Student: An exposed phenylalanine sits on a strand of our target, the bacterial ThiamineS protein. How does our antibody Fv meet it?

The target sequence is: MVQITVKLFATLRNNRFKVDIREYPEGTTVLQVAEDLEIPEEELAITMVNGILLDVKHVLQDGDTLALFPPVGGG

The starting heavy and light chains are: VH: QITLKESGPTLVKPTQTLTLTCTFSGFSIATDPPFASWIRQPPGKALEWLALILDEDMKANNPSLKSRLTVTKDTSKNQVVLTMTNMDPVDTATYYCARAKNSLYYGYWGQGTLVTVSS VL: DIQMTQSPSSLSTSVGDRVTITCRASQGIDNKLAWYQQKPGKAPKLLIYEASRLQSGVASRFSGSGSGTDFTFTISSLQPEDVATYFCQQYYITPLTFGQGTKLEIK

This is the structural model for those sequences.
Amino acid sequence: MVQITVKLFATLRNNRFKVDIREYPEGTTVLQVAEDLEIPEEELAITMVNGILLDVKHVLQDGDTLALFPPVGGG
Amino acid sequence: QITLKESGPTLVKPTQTLTLTCTFSGFSIATDPPFASWIRQPPGKALEWLALILDEDMKANNPSLKSRLTVTKDTSKNQVVLTMTNMDPVDTATYYCARAKNSLYYGYWGQGTLVTVSS
Amino acid sequence: DIQMTQSPSSLSTSVGDRVTITCRASQGIDNKLAWYQQKPGKAPKLLIYEASRLQSGVASRFSGSGSGTDFTFTISSLQPEDVATYFCQQYYITPLTFGQGTKLEIK
């Protein structure tokens, strides 16, 4: 199991959380964490791990901080 | 209509600290994230990404320059601010601010400001 | 870090000709590639994102293709106003990196 700090931003927080610490099996990807949180891939505009932009296929490691951002709307 | 404008000094001396501002028009960074980057271009050379600020609590610096760069937002002035320490003649470049919308490709650019670093 | 290598570094051709510029990434970047046009003294202008999607307001003679490591930018029929430097940018991972550019001129 790996322990991940998950930060959600903007509308992704709705009916969820701002920050949570979650456990996942080894080999879990960013996309799989989003799926666990019921966040559709089209709602992931920017994904960062430990302050680094990374692809949704990136495999998370124990102690990682994952930040998820939705598309920014106008106005 | 969203527009960006860089401002700051055009001439700095070696070892001085450069401070540049990017002023947004057409939206408020108090209500919408900046999603901005600083990007520079030395004369006749490739663009170099310096730093990004998605919002106050989500920033990243180019690792090759990370200790020299600070990016902040100033909501009262609708600005993002770049501070770059210990300037050197090799840092002479046109400095751009740019804004992303859906991912880190940039559809909105300021006009750029040339910063010359010289004794 | 991902290095972006463009070819050719410069190109001189005639109005009406087809122009092809390539960009190679040092590792796979999926379709996370953008193309920009830059005229002297001006900021870059976004032409293409997601390797092949045309930005709103950009002429249809511009196109892009590719995925993974090898990408192609095409102007189907060169116009006089297309004289500029063209470059790619990957946004797969930080640091964001740019190709060195291709200077396009008309004979």
């Amino acid at each position: 199991m790996v322990q991940i700090t998950v930060k959600l931003f903007a509308t992704l927080r709705n009916n969820r959380f701002k920050v949570d610490i979650r456990e996942y099996p080894e080999g879990t990807t960013v996309l799989q964490v989003a799926e666990d949180l019921e966040i559709p891939e089209e709602e992931l505009a920017i994904t960062m791990v430990n302050g680094i932009l990374l692809d949704v296929k990136h495999v998370l490691q124990d102690g990682d901080t994952l930040a998820l951002f939705p598309p920014v709307g106008g106005g | 209509q969203i527009t960006l404008k860089e401002s700051g000094p055009t001439l700095v001396k070696p070892t001085q600290t450069l401070t540049l501002t990017c002023t947004f028009s057409g939206f408020s960074i108090a209500t919408d994230p900046p999603f901005a980057s600083w990007i520079r271009q030395p004369p006749g050379k490739a663009l170099e990404w310096l730093a990004l600020i998605l919002d106050e609590d989500m920033k990243a610096n180019n690792p090759s320059l990370k200790s020299r760069l600070t990016v902040t937002k100033d909501t009262s002035k609708n600005q993002v601010v770049l501070t770059m320490t210990n300037m050197d003649p090799v840092d002479t470049a046109t400095y751009y601010c740019a804004r992303a919308k859906n991912s880190l490709y940039y559809g909105y650019w300021g006009q750029g400001t040339l910063v010359t670093v010289s004794s | 870090d991902i290095q972006m290598t463009q070819s050719p570094s410069s190109l001189s051709t005639s109005v009406g000709d087809r122009v092809t510029i390539t960009c190679r990434a040092s590792q796979g970047i999926d379709n996370k590639l953008a193309w920009y046009q830059q005229k002297p003294g001006k900021a870059p202008k976004l032409l293409i994102y997601e390797a092949s999607r045309l930005q709103s307001g950009v002429a249809s003679r511009f196109s892009g293709s590719g995925s993974g490591t090898d990408f192609t930018f095409t102007i189907s029929s060169l116009q006089p106003e297309d004289v500029a430097t063209y470059f790619c940018q990957q946004y797969y991972i930080t640091p964001l990196t740019f190709g060195q550019g291709t200077k396009l001129e008309i004979k």

Tutor: That is target F69, numbering sequentially along each chain. Heavy F35, L54 and M58 gather around it, while the light chain's third loop lies along target L53 to D55. Every structure here is a model, and every binding outcome a prediction drawn from such models.

Student: We begin with heavy L54I, in the second heavy loop, where leucine rests on target I46 and F69. Would that be a step backward?

Tutor: No, the prediction is more like standing still. Isoleucine touches the same two residues. The starting design remains the reference, our best so far.

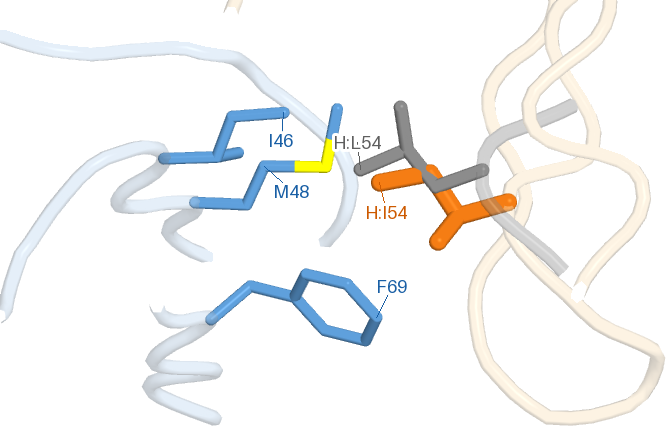
Heavy L54I is shown with the old side chain gray, the new one orange, and target I46, M48 and F69 blue. Here and below, any dashes link polar atoms that lie close in one sampled model; some don't hold up in repeat predictions, and the text doesn't count them.

Student: Heavy D32, in the first heavy loop, has no stable target contact. Does D32G show enhanced affinity?

Tutor: No, predicted affinity is comparable. Glycine finds no partner either, though heavy D55 now touches target F9. The side chain seems dispensable.

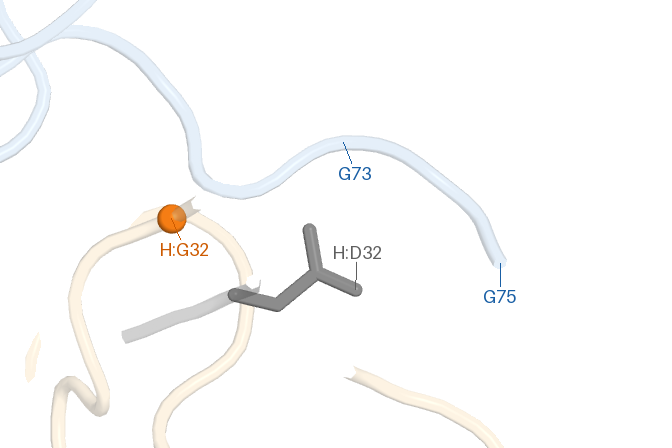
Heavy D32G is shown near target G73 and G75.

Student: Heavy D57, in the second loop, leans on target F9. Your verdict on D57R: tighter, looser or the same?

Tutor: Looser, by prediction. The variant cannot be placed reliably on the target, so contacts offer no explanation.

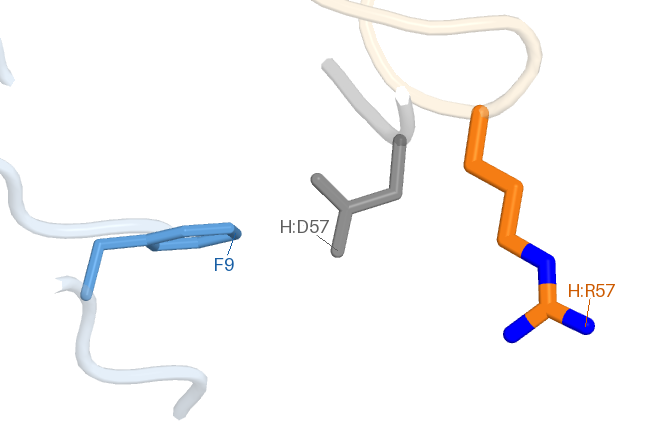
Heavy D57R is shown with target F9.

Student: Back at heavy D32, which lacks a partner, is the effect of D32Y positive, negative or null?

Tutor: Null, as computed. Tyrosine reaches target G74, but brushing a glycine in the target's tail probably buries little surface.

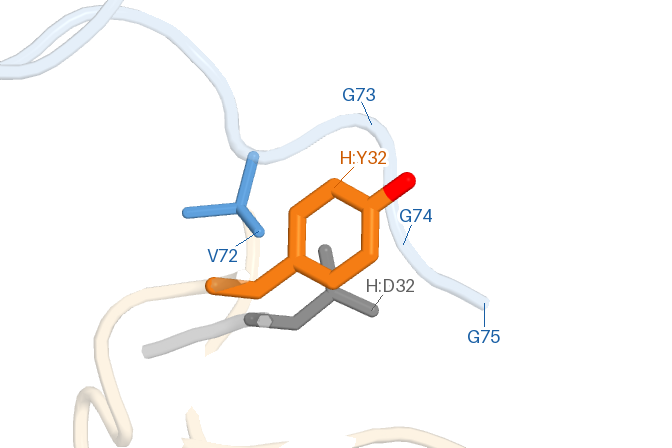
Heavy D32Y is shown beside target V72 through G75.

Student: Light I93, in the third light loop, touches target L53 and L54. Is binding enhanced by I93V?

Tutor: No, predicted binding is essentially unaltered. The shorter valine keeps target L54 and gives up L53, suggesting that this particular contact contributes little.

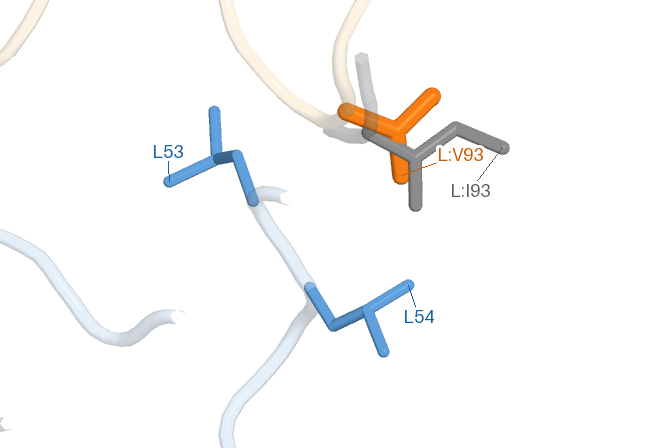
Light I93V is shown with target L53 and L54.

Student: Light T94 lies against target L53 and hydrogen-bonds to its backbone. Tell me what T94M does to affinity.

Tutor: It leaves predicted affinity about unchanged. Methionine loses the hydrogen bonding but touches target I52 and L53, while heavy K101 gains a bond to the backbone of target G75. Gains and losses may cancel.

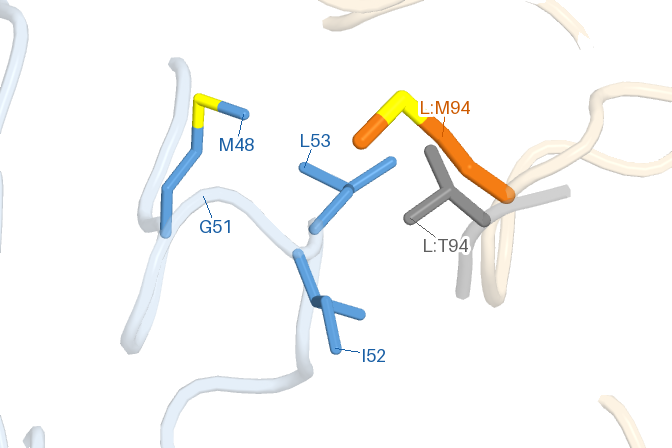
Light T94M is shown with target M48, G51, I52 and L53.

Student: Would heavy D57I, replacing the aspartate against target F9, be a step backward?

Tutor: Yes, predicted binding worsens, again without a trustworthy pose to explain it. Since both arginine and isoleucine fare worse, the aspartate's charge or small size may matter.

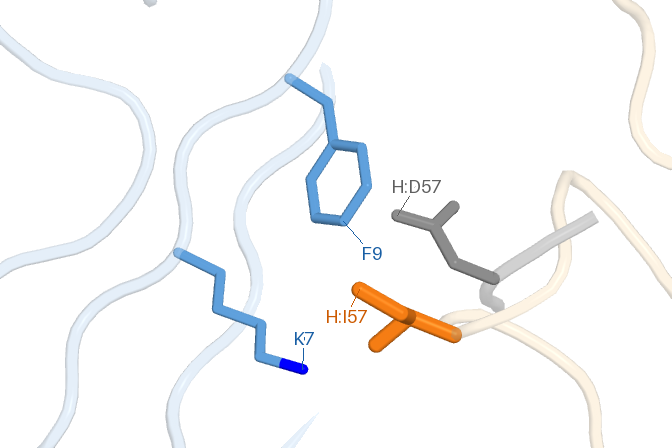
Heavy D57I, laid onto the earlier design's pose, is shown with target K7 and F9.

Student: Heavy F35, in the first loop, nestles among target I46, F69 and V72. Does F35Y show enhanced affinity over the reference?

Tutor: Yes, predicted affinity is enhanced, and this becomes the reference. Tyrosine keeps those contacts and hydrogen-bonds to the backbone of target P70. Heavy P33 now meets target V72, heavy L54 reaches target M48, and heavy S103 pairs backbones with target A45. The added hydroxyl probably anchors the ring and helps neighboring loops settle.

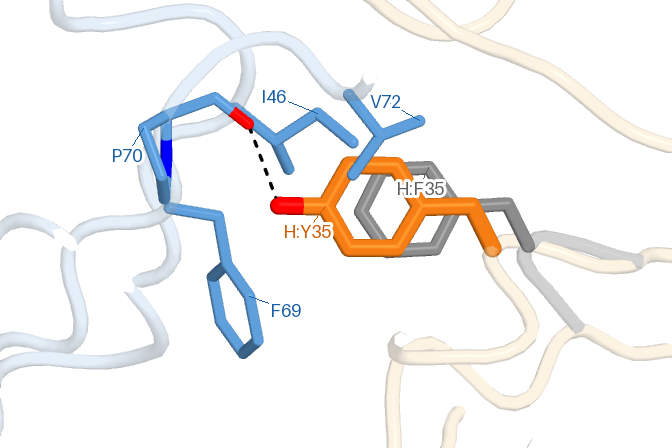
Heavy F35Y is shown with target I46, F69, P70 and V72.

Student: Heavy L54 now touches target I46, M48 and F69. What is the verdict on L54I in this setting?

Tutor: Looser, the models say. Isoleucine misses target M48. Heavy P33 also leaves target V72, and the backbone bonds from heavy K101 and S103 to target V72 and A45 disappear. Branching near the backbone, tolerated earlier, may disturb this closer fit.

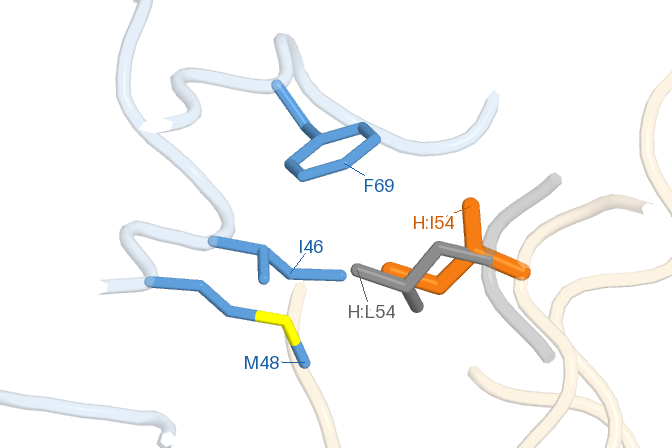
Heavy L54I is shown with target I46, M48 and F69.

Student: Heavy M58, in the second loop, lies across target M48 and F69. Is the effect of M58L positive, negative or null?

Tutor: Negative, by prediction. Leucine keeps both contacts and adds target F9, but heavy P33 and S103 lose their holds on target V72 and A45. Its branched shape may shift the binder at a cost elsewhere.

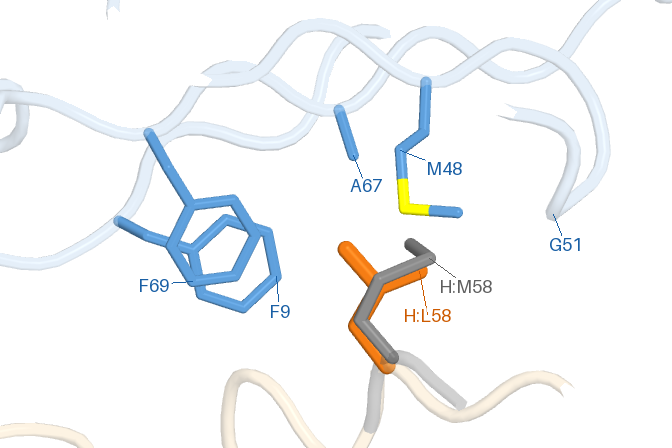
Heavy M58L is shown with target F9, M48 and F69.

Student: Heavy Y35 touches target I46, F69 and V72 and bonds to the P70 backbone. Is binding enhanced by Y35V?

Tutor: No, predicted binding is greatly diminished. Valine retains target I46 and F69 but reaches neither V72 nor P70, and heavy P33, L54 and M58 all lose some packing. The position appears to need the ring's reach as well as benefiting from its hydroxyl.

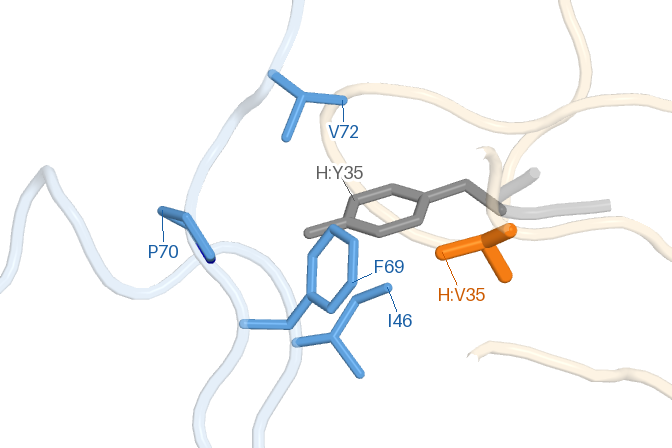
Heavy Y35V is shown with target I46, F69, P70 and V72.

Student: This round returns to heavy M58, against target M48 and F69. Tell me what M58E does to affinity.

Tutor: It raises predicted affinity greatly, and joins heavy Y35 in the reference. Glutamate forms a salt bridge with target K7 while touching M48, A67 and F69, and the backbone of heavy D57 also bonds to that lysine. Its carbon stem probably preserves the packing while its charged tip satisfies a partner that methionine cannot.

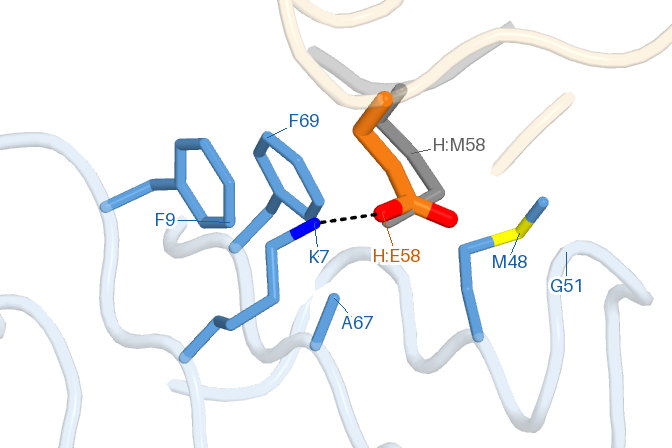
Heavy M58E is shown with target K7, M48, A67 and F69.

Student: Heavy N102, in the third heavy loop, rests against target P71. Would N102I be a step backward?

Tutor: Yes, predicted binding worsens sharply. Isoleucine still touches target P71, while heavy K101 loses its packing against target V72. That hardly explains so large a drop, though asparagine may support the loop's shape.

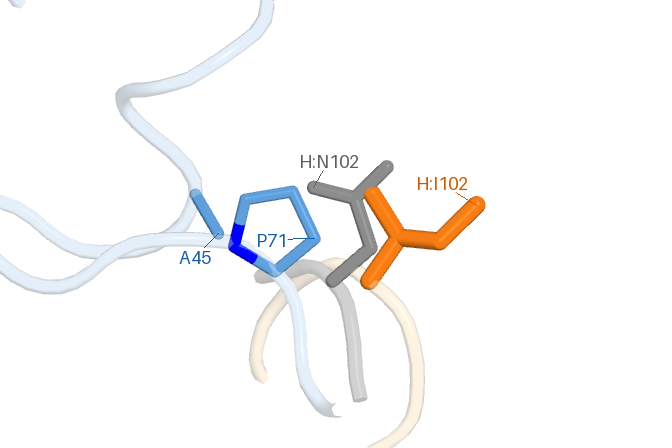
Heavy N102I is shown with target A45 and P71.

Student: Heavy E58 pairs with target K7 and touches M48, A67 and F69. Does E58N show enhanced affinity?

Tutor: No, computed affinity is much diminished. Asparagine touches just target F9 and F69. Both the salt bridge and heavy D57's bond to target K7 vanish, probably because the side chain is neutral and shorter.

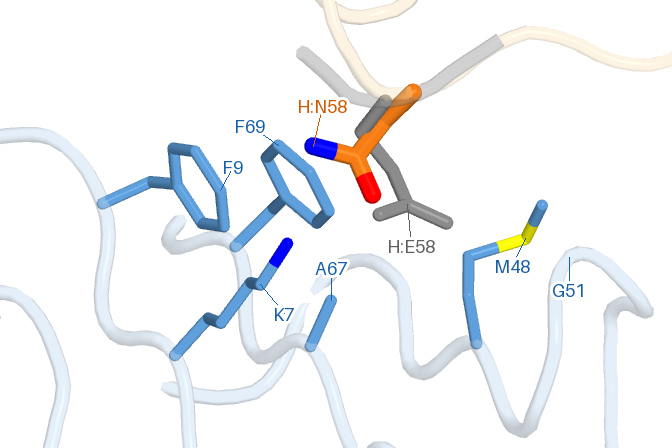
Heavy E58N is shown with target K7, F9, M48 and F69.

Student: Heavy E58D keeps the charge facing target K7 and shortens the stem lying on M48, A67 and F69. Tighter, looser or the same?

Tutor: Far looser, by prediction. Aspartate retains the salt bridge and target F69 but loses M48 and A67, and heavy D57's backbone bond goes too. Charge alone is apparently insufficient without glutamate's length.

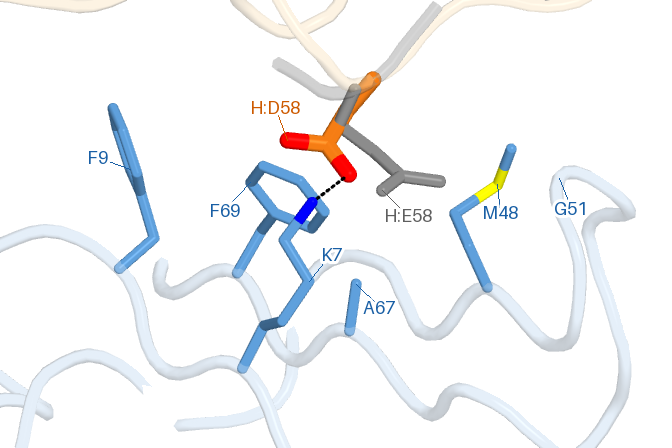
Heavy E58D is shown with target K7, M48, A67 and F69.

Student: Light T94 touches target L53 and bonds to its backbone. Is the effect of T94G positive, negative or null?

Tutor: Positive in the models, so the substitution enters the reference. Glycine bonds backbone to backbone with target L53, heavy W49 and L52 close against that leucine, and heavy D55 meets target F69. In exchange, heavy E58 leaves target M48 and A67, and heavy D57 loses its bond to target K7. Removing the side chain may allow a closer approach than threonine or methionine does.

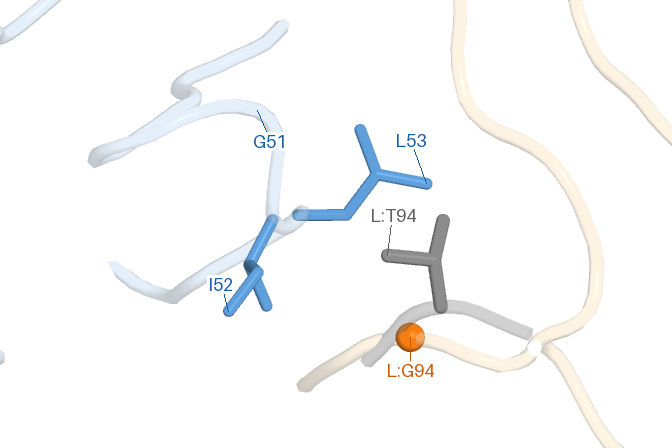
Light T94G is shown with target G51, I52 and L53.

Student: Heavy L54 still contacts target I46, M48 and F69. Is binding enhanced by L54V?

Tutor: No, predicted binding is essentially unaltered, and leucine stays. Valine misses target M48, heavy D55 leaves target F69, and heavy E56 loses target F9 and a salt bridge to R13. The contacts do not explain why these losses cost so little.

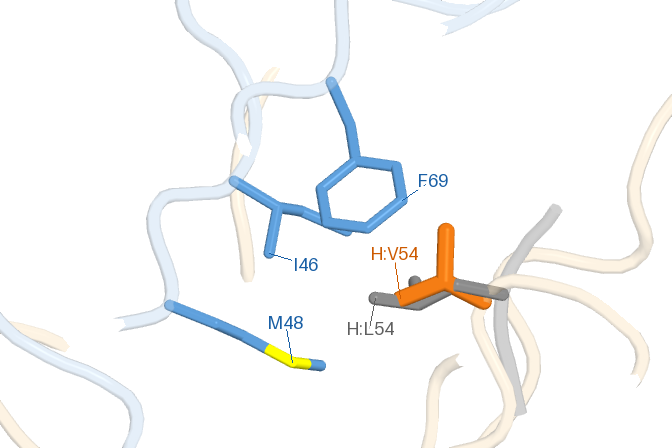
Heavy L54V is shown with target I46, M48 and F69.

Student: Heavy R99, in the third loop, hydrogen-bonds to the backbone of target G73. What does R99T do to affinity?

Tutor: It leaves predicted affinity about where it is, so arginine stays. Threonine makes no lasting contact, and heavy P33 slips off target V72. A bond to the presumably flexible tail may be worth little.

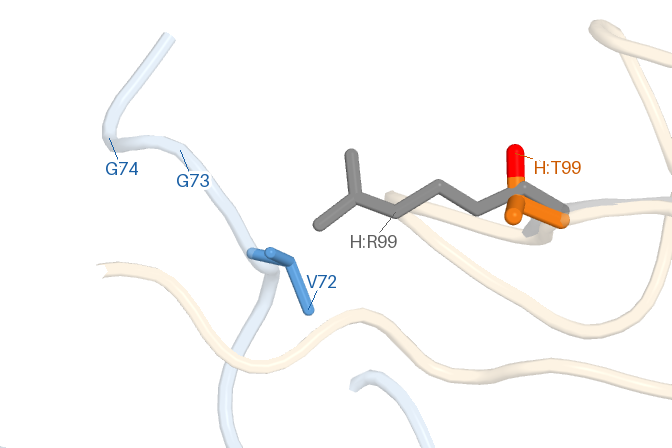
Heavy R99T is shown with target V72, G73 and G74.

Student: Which design comes out best overall?

Tutor: The one carrying heavy F35Y, heavy M58E and light T94G. It is predicted to bind far better than the start, and its interface is modeled with confidence.

Its sequence is: VH: QITLKESGPTLVKPTQTLTLTCTFSGFSIATDPPYASWIRQPPGKALEWLALILDEDEKANNPSLKSRLTVTKDTSKNQVVLTMTNMDPVDTATYYCARAKNSLYYGYWGQGTLVTVSS VL: DIQMTQSPSSLSTSVGDRVTITCRASQGIDNKLAWYQQKPGKAPKLLIYEASRLQSGVASRFSGSGSGTDFTFTISSLQPEDVATYFCQQYYIGPLTFGQGTKLEIK

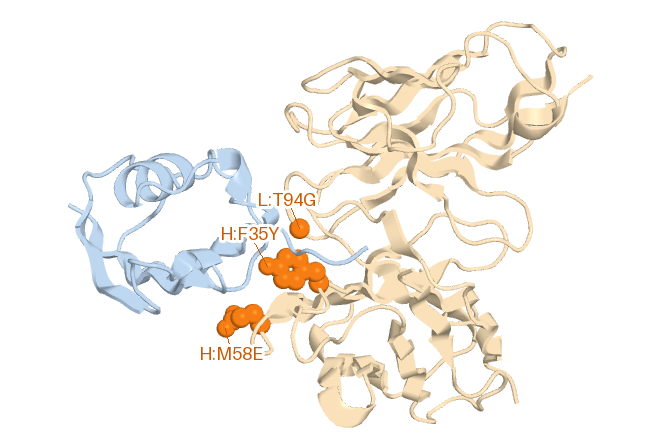
The final complex is shown with the target pale blue, the binder pale orange, and side chains that differ from the start as orange spheres.

Student: So what does this target want from a binder?

Tutor: The predictions favor a hydrophobic center with well-placed polar groups at its edge. Tyrosine at heavy 35 covers target I46 and V72 and bonds to the P70 backbone. Glutamate at heavy 58 brings both charge and length to target K7, beside F69. Glycine at light 94 pairs with the backbone of target L53 and seems to let the heavy chain close around it. Leucine at heavy 54 suits the patch of target I46, M48 and F69, although valine is tolerated in the final setting.

They also favor keeping heavy D57 and N102, for less certain reasons. They count against valine at heavy 35, isoleucine at heavy 54 in the design with only the tyrosine added, and leucine, asparagine or aspartate at heavy 58. Extra contacts with the target's glycine tail bring little predicted benefit, so shape and reach around the central patch appear to matter most.